Interviewer: What is the target, and where does the binder sit on it?

Designer: It is a deoxyribonuclease, an enzyme that cuts DNA. A 91-residue minibinder covers a site made mostly of loops, with some helix and strand residues. The structures and binding effects here are all computed predictions, not laboratory measurements.

Interviewer: The target's sequence is: MFVDSHCHLNFPELAADLPGILQRMEANQVTHALVVSVNMPEWPGLMELVRPHQNLWASVGVHPDYEDTPDPQPEELLRLAQDPKVVAIGETGLDYYRLSEPLDWQRERFRRHIRAARQAGLPLIIHTRNSAEDTVRILKEEGAEEVGGVMHCFTETWELAQAAMALNFHISLSGIVTFKNAAVVHEVARNMPLDRLLIETDSPFLAPVPYRGKLNDPAKVIHVAEKVADLKGLPVAQIAQASTENFFRLFSKIRR

The starting binder is: MTKEELEKKLEEIAKEVLKEFTKEIGEDYEDVKDPKMLAPYRDPDDNGELSQLFPFEKKLKGEPIRLYIKLQEKTAFLWYKNQKYDYKLNQ

Predicted starting complex, target first:
């Protein structure tokens, strides 16, 4: 059995085919998916999507790449996180690839999310792009190890993965691990311990081989598991078991 | 093709598609210019870069536009108000 730790099923290109996606998830034994918030305007629709489904769960938060959007204070995040379907604070973090300084607002947003997560007792979902050193620095400064979380769609070095795991974080691998040019991600996959592994699709993006060029969905997470198994020299069932156990341990508010 | 050249090409394609889309639905292209290429565009498939699905985002009158470009197939598709629009690309 498999779980998708990070997807955006509420995006219109996926929501329009939600019944078909759920059917494919069932066929592939993908039993759960975490639908991750990117901003507050779309969050109510995300919650409407997840509530009727026992196997869909949600986060609350504002993605670092959304600069011109409502930016909640920690108290608002904490209040929204009381919803039984909200199991994580995120997506949060730093993106220095698409945006240029001054980025103090992005860093302050990140700090606010960490504070909310600590108060709520919920794990963090972290986005990192060209921002690895500041990400680790801010996680340390804000005491994020108290609640931990996941480094989502991890594409950084093995050294950074070790630093994140030392702060009580899991490492999540996406469809990127199936790409031939992803040598840095392949090294992380080979070296990382199974008890820190999560897998994800980041749907609708990053469709794994052999689905390059198509919309991604959570049912395709099985191809991520297969590649990780190949890189580690382990049976796929062992990757599925470890990542599924880690998912429920990390997102402990989920009721199975 | 360099990553910068690819991104510039994709931005020009997105501009052409959005001009056609807004004309088709009776809207002003100025309201959707400069769509945001979404992270995570992180995998340059050096030998198959044209096989990727390249996402863009914009809003029109408070509703999201999700545009996807398929360079290899020379097509694009766009979602707006739960409706899909399909386009053929000029090289």
């Amino acid at each position: 059995m498999f779980v998708d730790s990070h997807c955006h099923l509420n995006f219109p290109e996926l929501a329009a085919d939600l019944p078909g996606i759920l059917q494919r998830m069932e066929a592939n034994q993908v039993t759960h998916a975490l639908v991750v918030s990117v901003n507050m305007p779309e969050w109510p629709g995300l919650m409407e999507l997840v509530r009727p489904h026992q196997n869909l769960w949600a986060s609350v938060g504002v993605h670092p790449d959304y600069e011109d959007t409502p930016d909640p204070q920690p108290e608002e995040l904490l209040r929204l996180a009381q919803d039984p379907k909200v199991v994580a604070i995120g997506e949060t973090g730093l993106d220095y690839y698409r945006l240029s300084e001054p980025l103090d607002w992005q860093r302050e947003r990140f700090r606010r999310h960490i504070r909310a997560a600590r108060q709520a007792g919920l794990p963090l979902i972290i986005h990192t792009r060209n921002s690895a050193e500041d990400t680790v620095r801010i996680l340390k400064e804000e005491g994020a190890e108290e609640v931990g979380g996941v480094m989502h769609c991890f594409t950084e070095t093995w050294e950074l993965a070790q630093a994140a795991m030392a702060l009580n974080f899991h490492i999540s691998l996406s469809g990127i691990v199936t790409f031939k040019n992803a040598a840095v991600v392949h090294e992380v996959a080979r070296n990382m311990p199974l008890d820190r592994l999560l897998i994800e699709t980041d749907s609708p993006f990053l469709a794994p081989v052999p689905y390059r060029g198509k919309l991604n969905d959570p049912a395709k997470v099985i191809h991520v598991a297969e590649k990780v198994a190949d890189l580690k020299g382990l049976p796929v069932a062992q990757i599925a078991q470890a990542s599924t156990e880690n998912f429920f341990r990390l997102f402990s508010k989920i009721r199975r | 093709m360099t990553k910068e050249e690819l991104e510039k090409k994709l931005e020009e394609i997105a501009k052409e598609v959005l001009k056609e889309f807004t004309k088709e639905i009776g809207e002003d292209y100025e309201d959707v210019k400069d769509p945001k290429m979404l992270a995570p565009y992180r995998d340059p498939d050096d030998n198959g870069e044209l096989s990727q699905l390249f996402p863009f985002e914009k809003k029109l009158k408070g509703e999201p536009i999700r545009l996807y470009i398929k360079l290899q197939e020379k097509t694009a598709f766009l979602w707006y108000k739960n409706q899909k629009y399909d386009y053929k690309l000029n090289q």

We compare each mutant with the parent, the best design so far. Does A39M gain or lose affinity for the target?

Designer: It gains predicted affinity and becomes the parent. Binder Ala39, in a loop, only grazes target Arg98 and Arg129, whereas Met39 hydrogen-bonds to Arg129 through its backbone. The new side chain may therefore help indirectly, by changing how the loop sits.

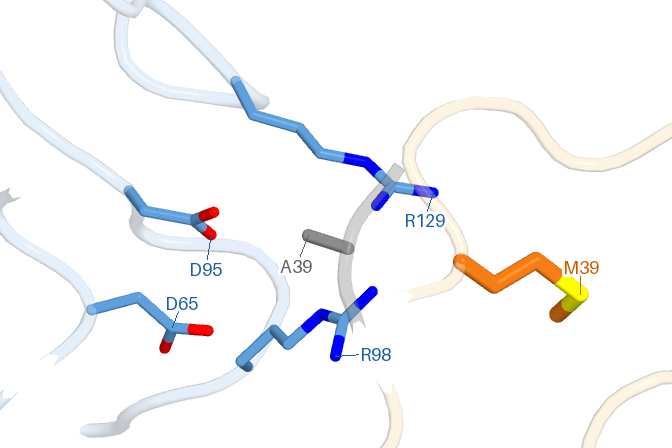
A39M near target Asp65, Asp95, Arg98 and Arg129, with the old side chain gray, the new one orange and target residues blue. Throughout, dashed lines are the polar contacts of just the one model drawn; some don't hold up in repeat predictions, and the text doesn't count them.

Interviewer: With L38Y, does the binder become less sticky?

Designer: Yes, far less sticky in the prediction, so Leu38 stays. This loop leucine rests against target Phe205. Tyrosine keeps that contact and adds target Arg98, but contacts change elsewhere, with binder Leu53 leaving target Gly213 and Lys214. The bulky ring may fit only at the expense of other packing.

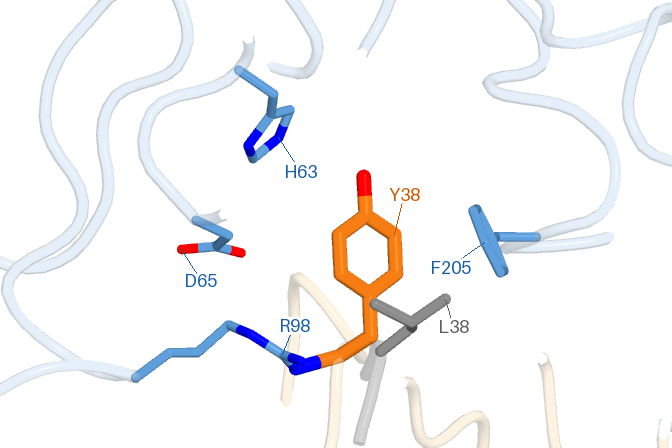
L38Y with target His63, Asp65, Arg98 and Phe205.

Interviewer: If we swap in K70N, does the binder hold on any differently?

Designer: Yes, it is predicted to hold on better, and the edit is kept. On the binder's second strand, Lys70 hardly meets target Gly213, while Asn70 hydrogen-bonds to that glycine's backbone. A short amide seems better matched to this exposed main chain than a long, flexible lysine.

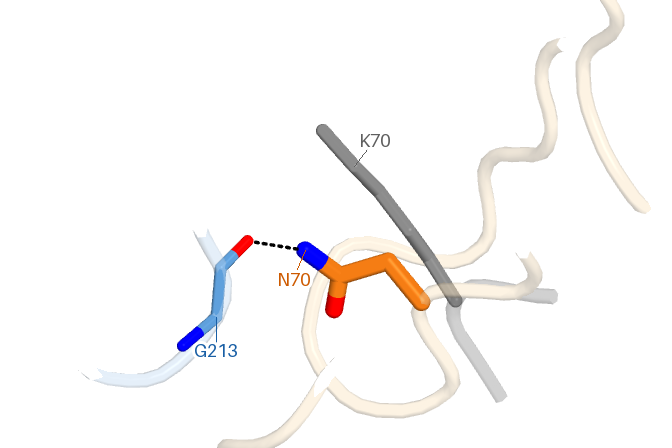
K70N beside target Gly213.

Interviewer: Does L53T bind less or more avidly than the parent?

Designer: Far less avidly, as modelled, so it is dropped. Binder Leu53 lies along the target loop of Gly213, Lys214 and Leu215. Threonine just brushes the first two and misses the third. It is probably too short and polar to cover that surface.

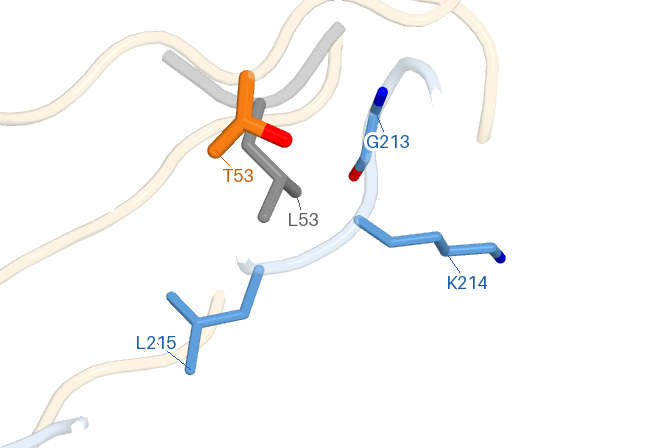
L53T with target Gly213, Lys214 and Leu215.

Interviewer: Is complex formation favoured or disfavoured by Y41L?

Designer: Neither; predicted binding is about the same, and the parent stands. The binder's loop tyrosine packs against target Ile176 and Phe179, while leucine finds no lasting partner. Other contacts come and go, and gains such as binder Met39 against target Leu206 may offset the loss.

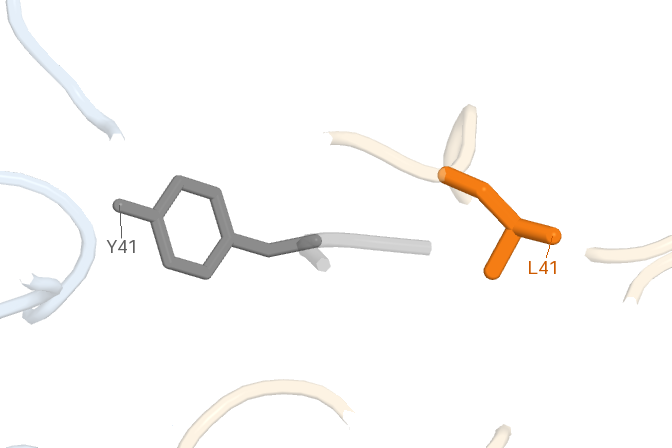
Y41L, with the old binder laid onto the new pose and no target residue near enough to draw.

Interviewer: Tell me whether R66Y gains or loses affinity.

Designer: It loses a great deal of predicted affinity and is discarded. Binder Arg66, on the second strand, lies against target Phe11, Pro12 and Glu13 and forms salt bridges with Glu13 and Glu42. Tyrosine cannot supply that charge, which may explain the loss, but the mutant's placement is too uncertain to describe its contacts.

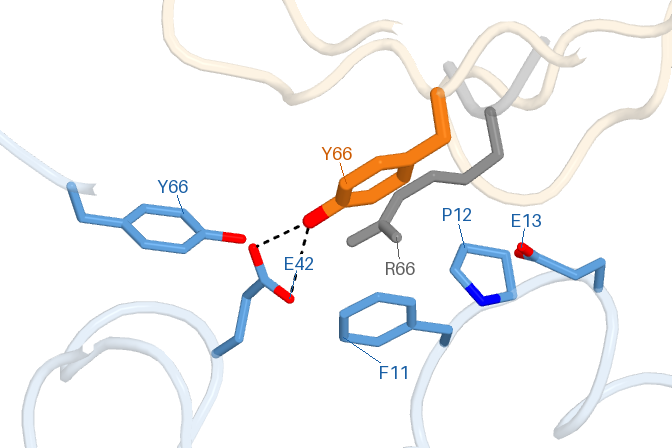
R66Y with target Phe11, Pro12, Glu13, Glu42 and Tyr66.

Interviewer: Does P40F make the binder less sticky?

Designer: No, it is predicted to be stickier, and this mutant is the new parent. The contacts don't explain why. Binder Pro40 has a backbone hydrogen bond to target Arg129, whereas Phe40 only skims target Tyr97, Arg98, Arg129 and Leu206. Elsewhere, target Pro12 trades binder Arg66 for Trp79 as its packing partner.

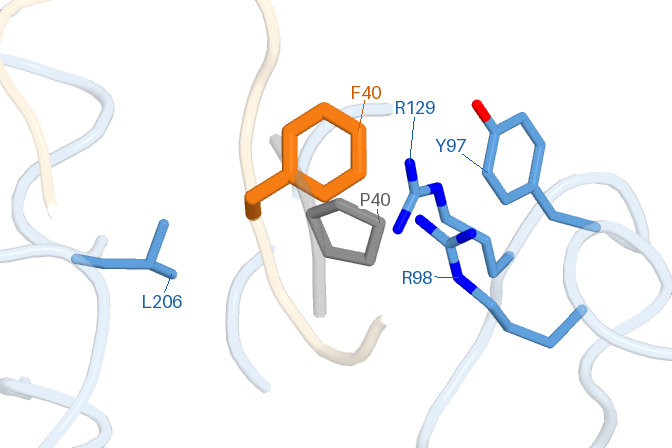
P40F with target Tyr97, Arg98, Arg129 and Leu206.

Interviewer: With E7P swapped in, does the binder's hold change?

Designer: Yes, its modelled hold weakens, so Glu7 remains. This glutamate in the binder's first helix hydrogen-bonds to target Tyr97, and proline makes no stable contact. Proline also tends to disrupt helices, so the cost may be partly structural. A new backbone bond from binder Phe40 to target Arg129 does not make up for it.

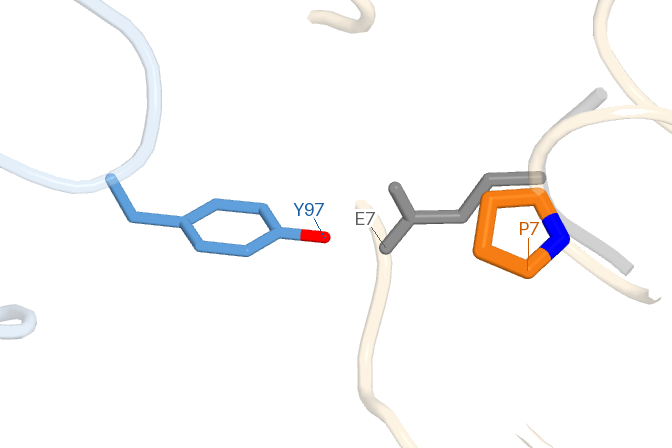
E7P beside target Tyr97.

Interviewer: Does S51V bind more avidly than the parent, or less?

Designer: About equally avidly, by prediction, and the parent is unchanged. Binder Ser51, in a loop, shares a backbone-to-backbone hydrogen bond with target Gly213. Valine instead leans on target Arg212, apparently an even trade.

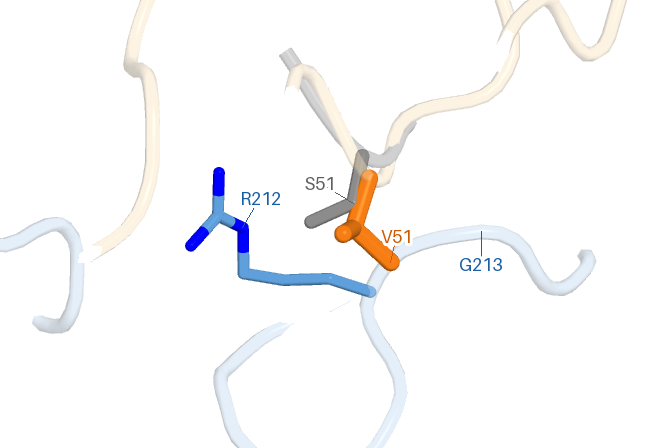
S51V with target Arg212 and Gly213.

Interviewer: Does M39P favour or disfavour the complex?

Designer: The complex is predicted to be disfavoured, so Met39 stays. In the current parent, this methionine packs against target Phe205. Proline makes only glancing contact with target Asp65, and the binder shifts position. Lost packing and a more constrained loop could both contribute, despite a new salt bridge from binder Glu7 to target Arg98.

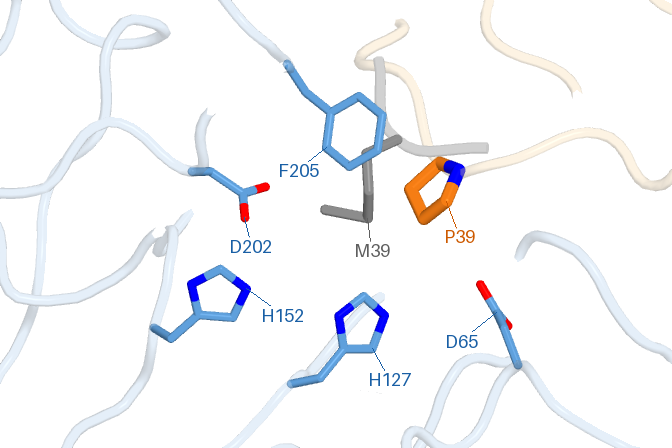
M39P with target Asp65, His127, His152, Asp202 and Phe205.

Interviewer: Does Q52K gain or lose affinity?

Designer: Computed affinity falls sharply, and the edit is dropped. The binder's loop residue Gln52 hydrogen-bonds to target Arg212, while lysine scarcely reaches Arg212 or Gly213. A lysine side chain cannot accept a hydrogen bond, and its positive charge is probably unwelcome beside arginine.

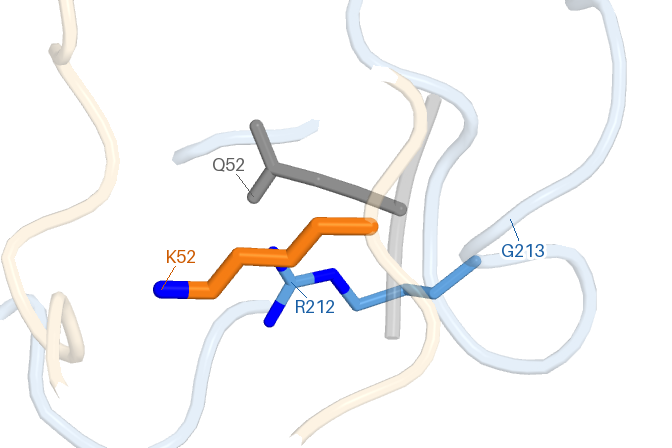
Q52K with target Arg212 and Gly213.

Interviewer: Is the Y68W mutant less sticky toward the target?

Designer: Yes, less sticky as modelled, so Tyr68 is retained. From the binder's second strand, it hydrogen-bonds to target Glu13 and nestles against Glu13, Phe205 and Leu215. Tryptophan keeps all of that and adds target Pro204, so the contacts leave the loss unexplained. Touching more of the target need not mean fitting it better.

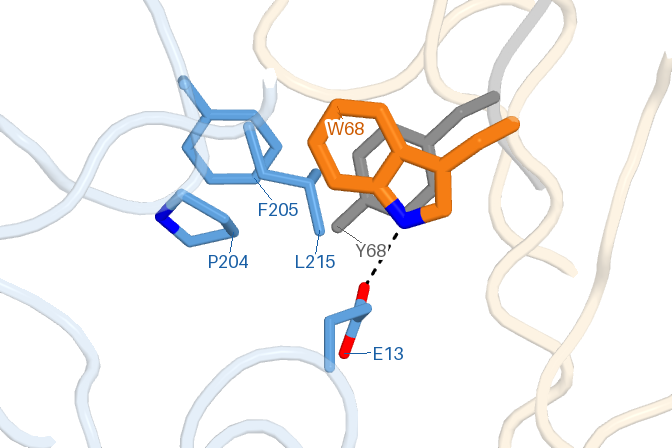
Y68W with target Glu13, Pro204, Phe205 and Leu215.

Interviewer: If we put in R42P, does the binder hold on differently?

Designer: Yes, it is expected to hold on better, and the edit joins the parent. Binder Arg42 has no consistent partner, whereas the Pro42 backbone hydrogen-bonds to target Asn181. Its neighbours engage too: binder Tyr41 hydrogen-bonds to target Arg129, and binder Asp43 gains packing with target Lys180 and a backbone bond to target Arg212. Proline may hold the loop in a useful shape, and removing a positive charge near this basic patch may also help.

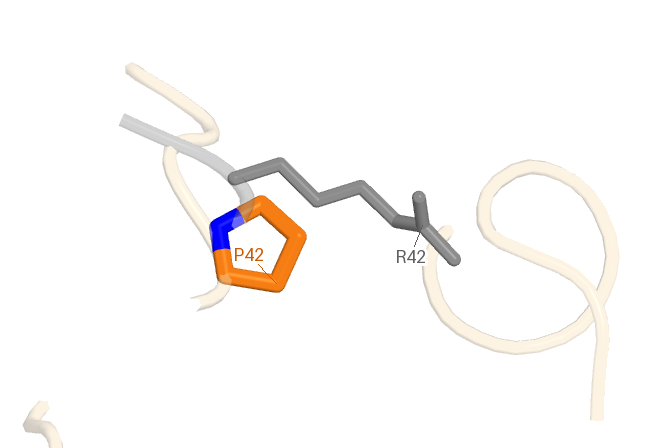
R42P, with no target residue close enough to be drawn.

Interviewer: Does L38M bind less or more avidly than this parent?

Designer: About equally avidly in the prediction, so leucine stays. Binder Leu38 now touches target Arg98 and Phe205, and methionine keeps only Phe205. Taken with L38Y, this suggests that the position accepts a nonpolar chain of about leucine's size more readily than a large, rigid ring.

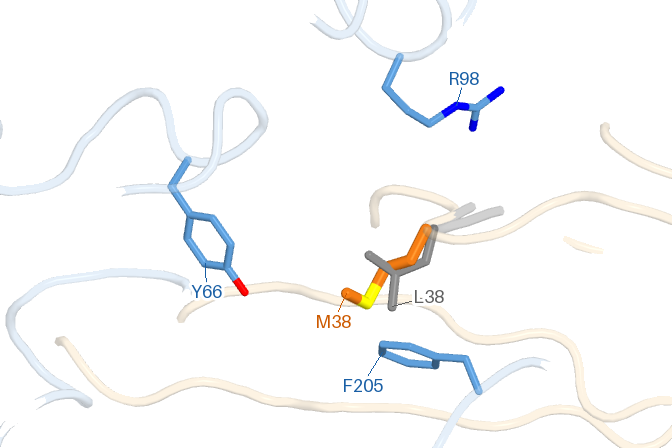
L38M with target Tyr66, Arg98 and Phe205.

Interviewer: Is complex formation favoured or disfavoured by R66F?

Designer: Strongly disfavoured, as computed, and the binder keeps Arg66. Phenylalanine sits against target Phe11 and Pro12, but lacks arginine's contact with target Glu13 and its salt bridge to Glu42. Both aromatic replacements fare badly, which suggests that packing cannot stand in for positive charge here.

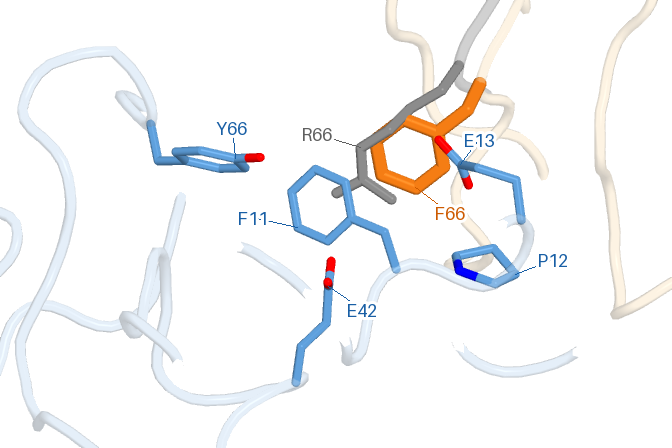
R66F with target Phe11, Pro12, Glu13, Glu42 and Tyr66.

Interviewer: Tell me whether E57N gains or loses affinity.

Designer: It suffers a large predicted loss and is set aside. Glu57, on the binder's first strand, hydrogen-bonds to target Tyr66, which the shorter, neutral asparagine hardly reaches. The binder also shifts, and its Met39 comes away from target Phe205 and Leu206. That hydrogen bond may help seat the whole binder.

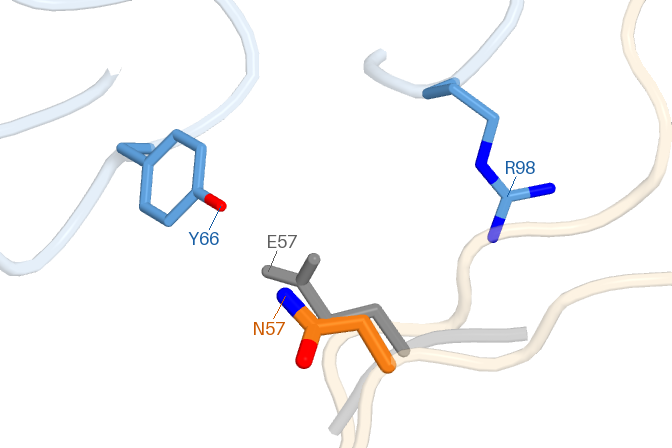
E57N with target Tyr66 and Arg98.

Interviewer: With P55A, does the binder become less sticky?

Designer: No, it is predicted to be about as sticky, and the parent stands. Proline and alanine at this first-strand position both meet target Phe205, so the proline ring seems unnecessary for that contact.

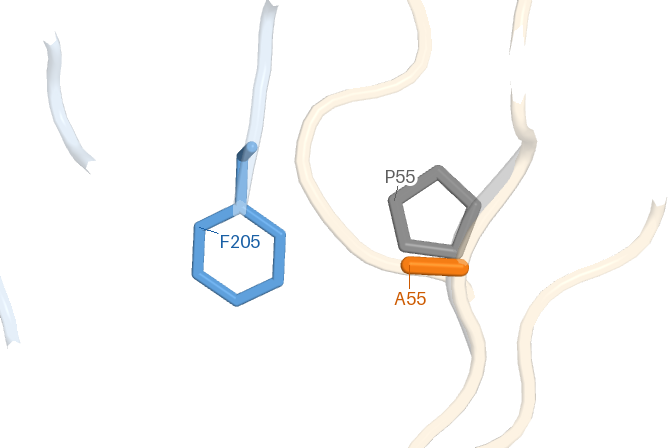
P55A beside target Phe205.

Interviewer: Which design comes out best overall?

Designer: The one carrying A39M/P40F/R42P/K70N. It is predicted to bind far better than the starting design, and its interface is modelled with confidence. Its sequence is: MTKEELEKKLEEIAKEVLKEFTKEIGEDYEDVKDPKMLMFYPDPDDNGELSQLFPFEKKLKGEPIRLYINLQEKTAFLWYKNQKYDYKLNQ

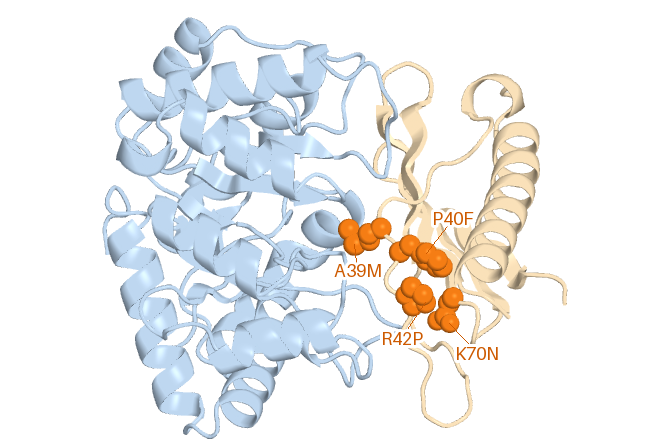
The whole final complex, with the target pale blue, the binder pale orange and the side chains that differ from the start as orange spheres.

Interviewer: So what does this target want from a binder?

Designer: The predictions favour well-matched polar partners: binder Arg66 by target Glu13 and Glu42, binder Glu57 reaching target Tyr66, and binder Glu7 reaching target Tyr97. Beside target Arg212 and Gly213, they prefer the binder's neutral amides, Gln52 and Asn70, to lysines.

For packing, they favour binder Leu53 along target Gly213 to Leu215, with binder Tyr68, Met39 and either leucine or methionine at 38 around target Phe205. In the binder's loop, they prefer Pro42, with its backbone bond, and Phe40, for less evident reasons. Binder positions 41, 51 and 55 each tolerate the one replacement tried.

They argue against aromatic replacements for binder Arg66, tyrosine at 38, tryptophan at 68, shorter polar side chains at 53 and 57, lysine at 52, and proline at 7 or 39.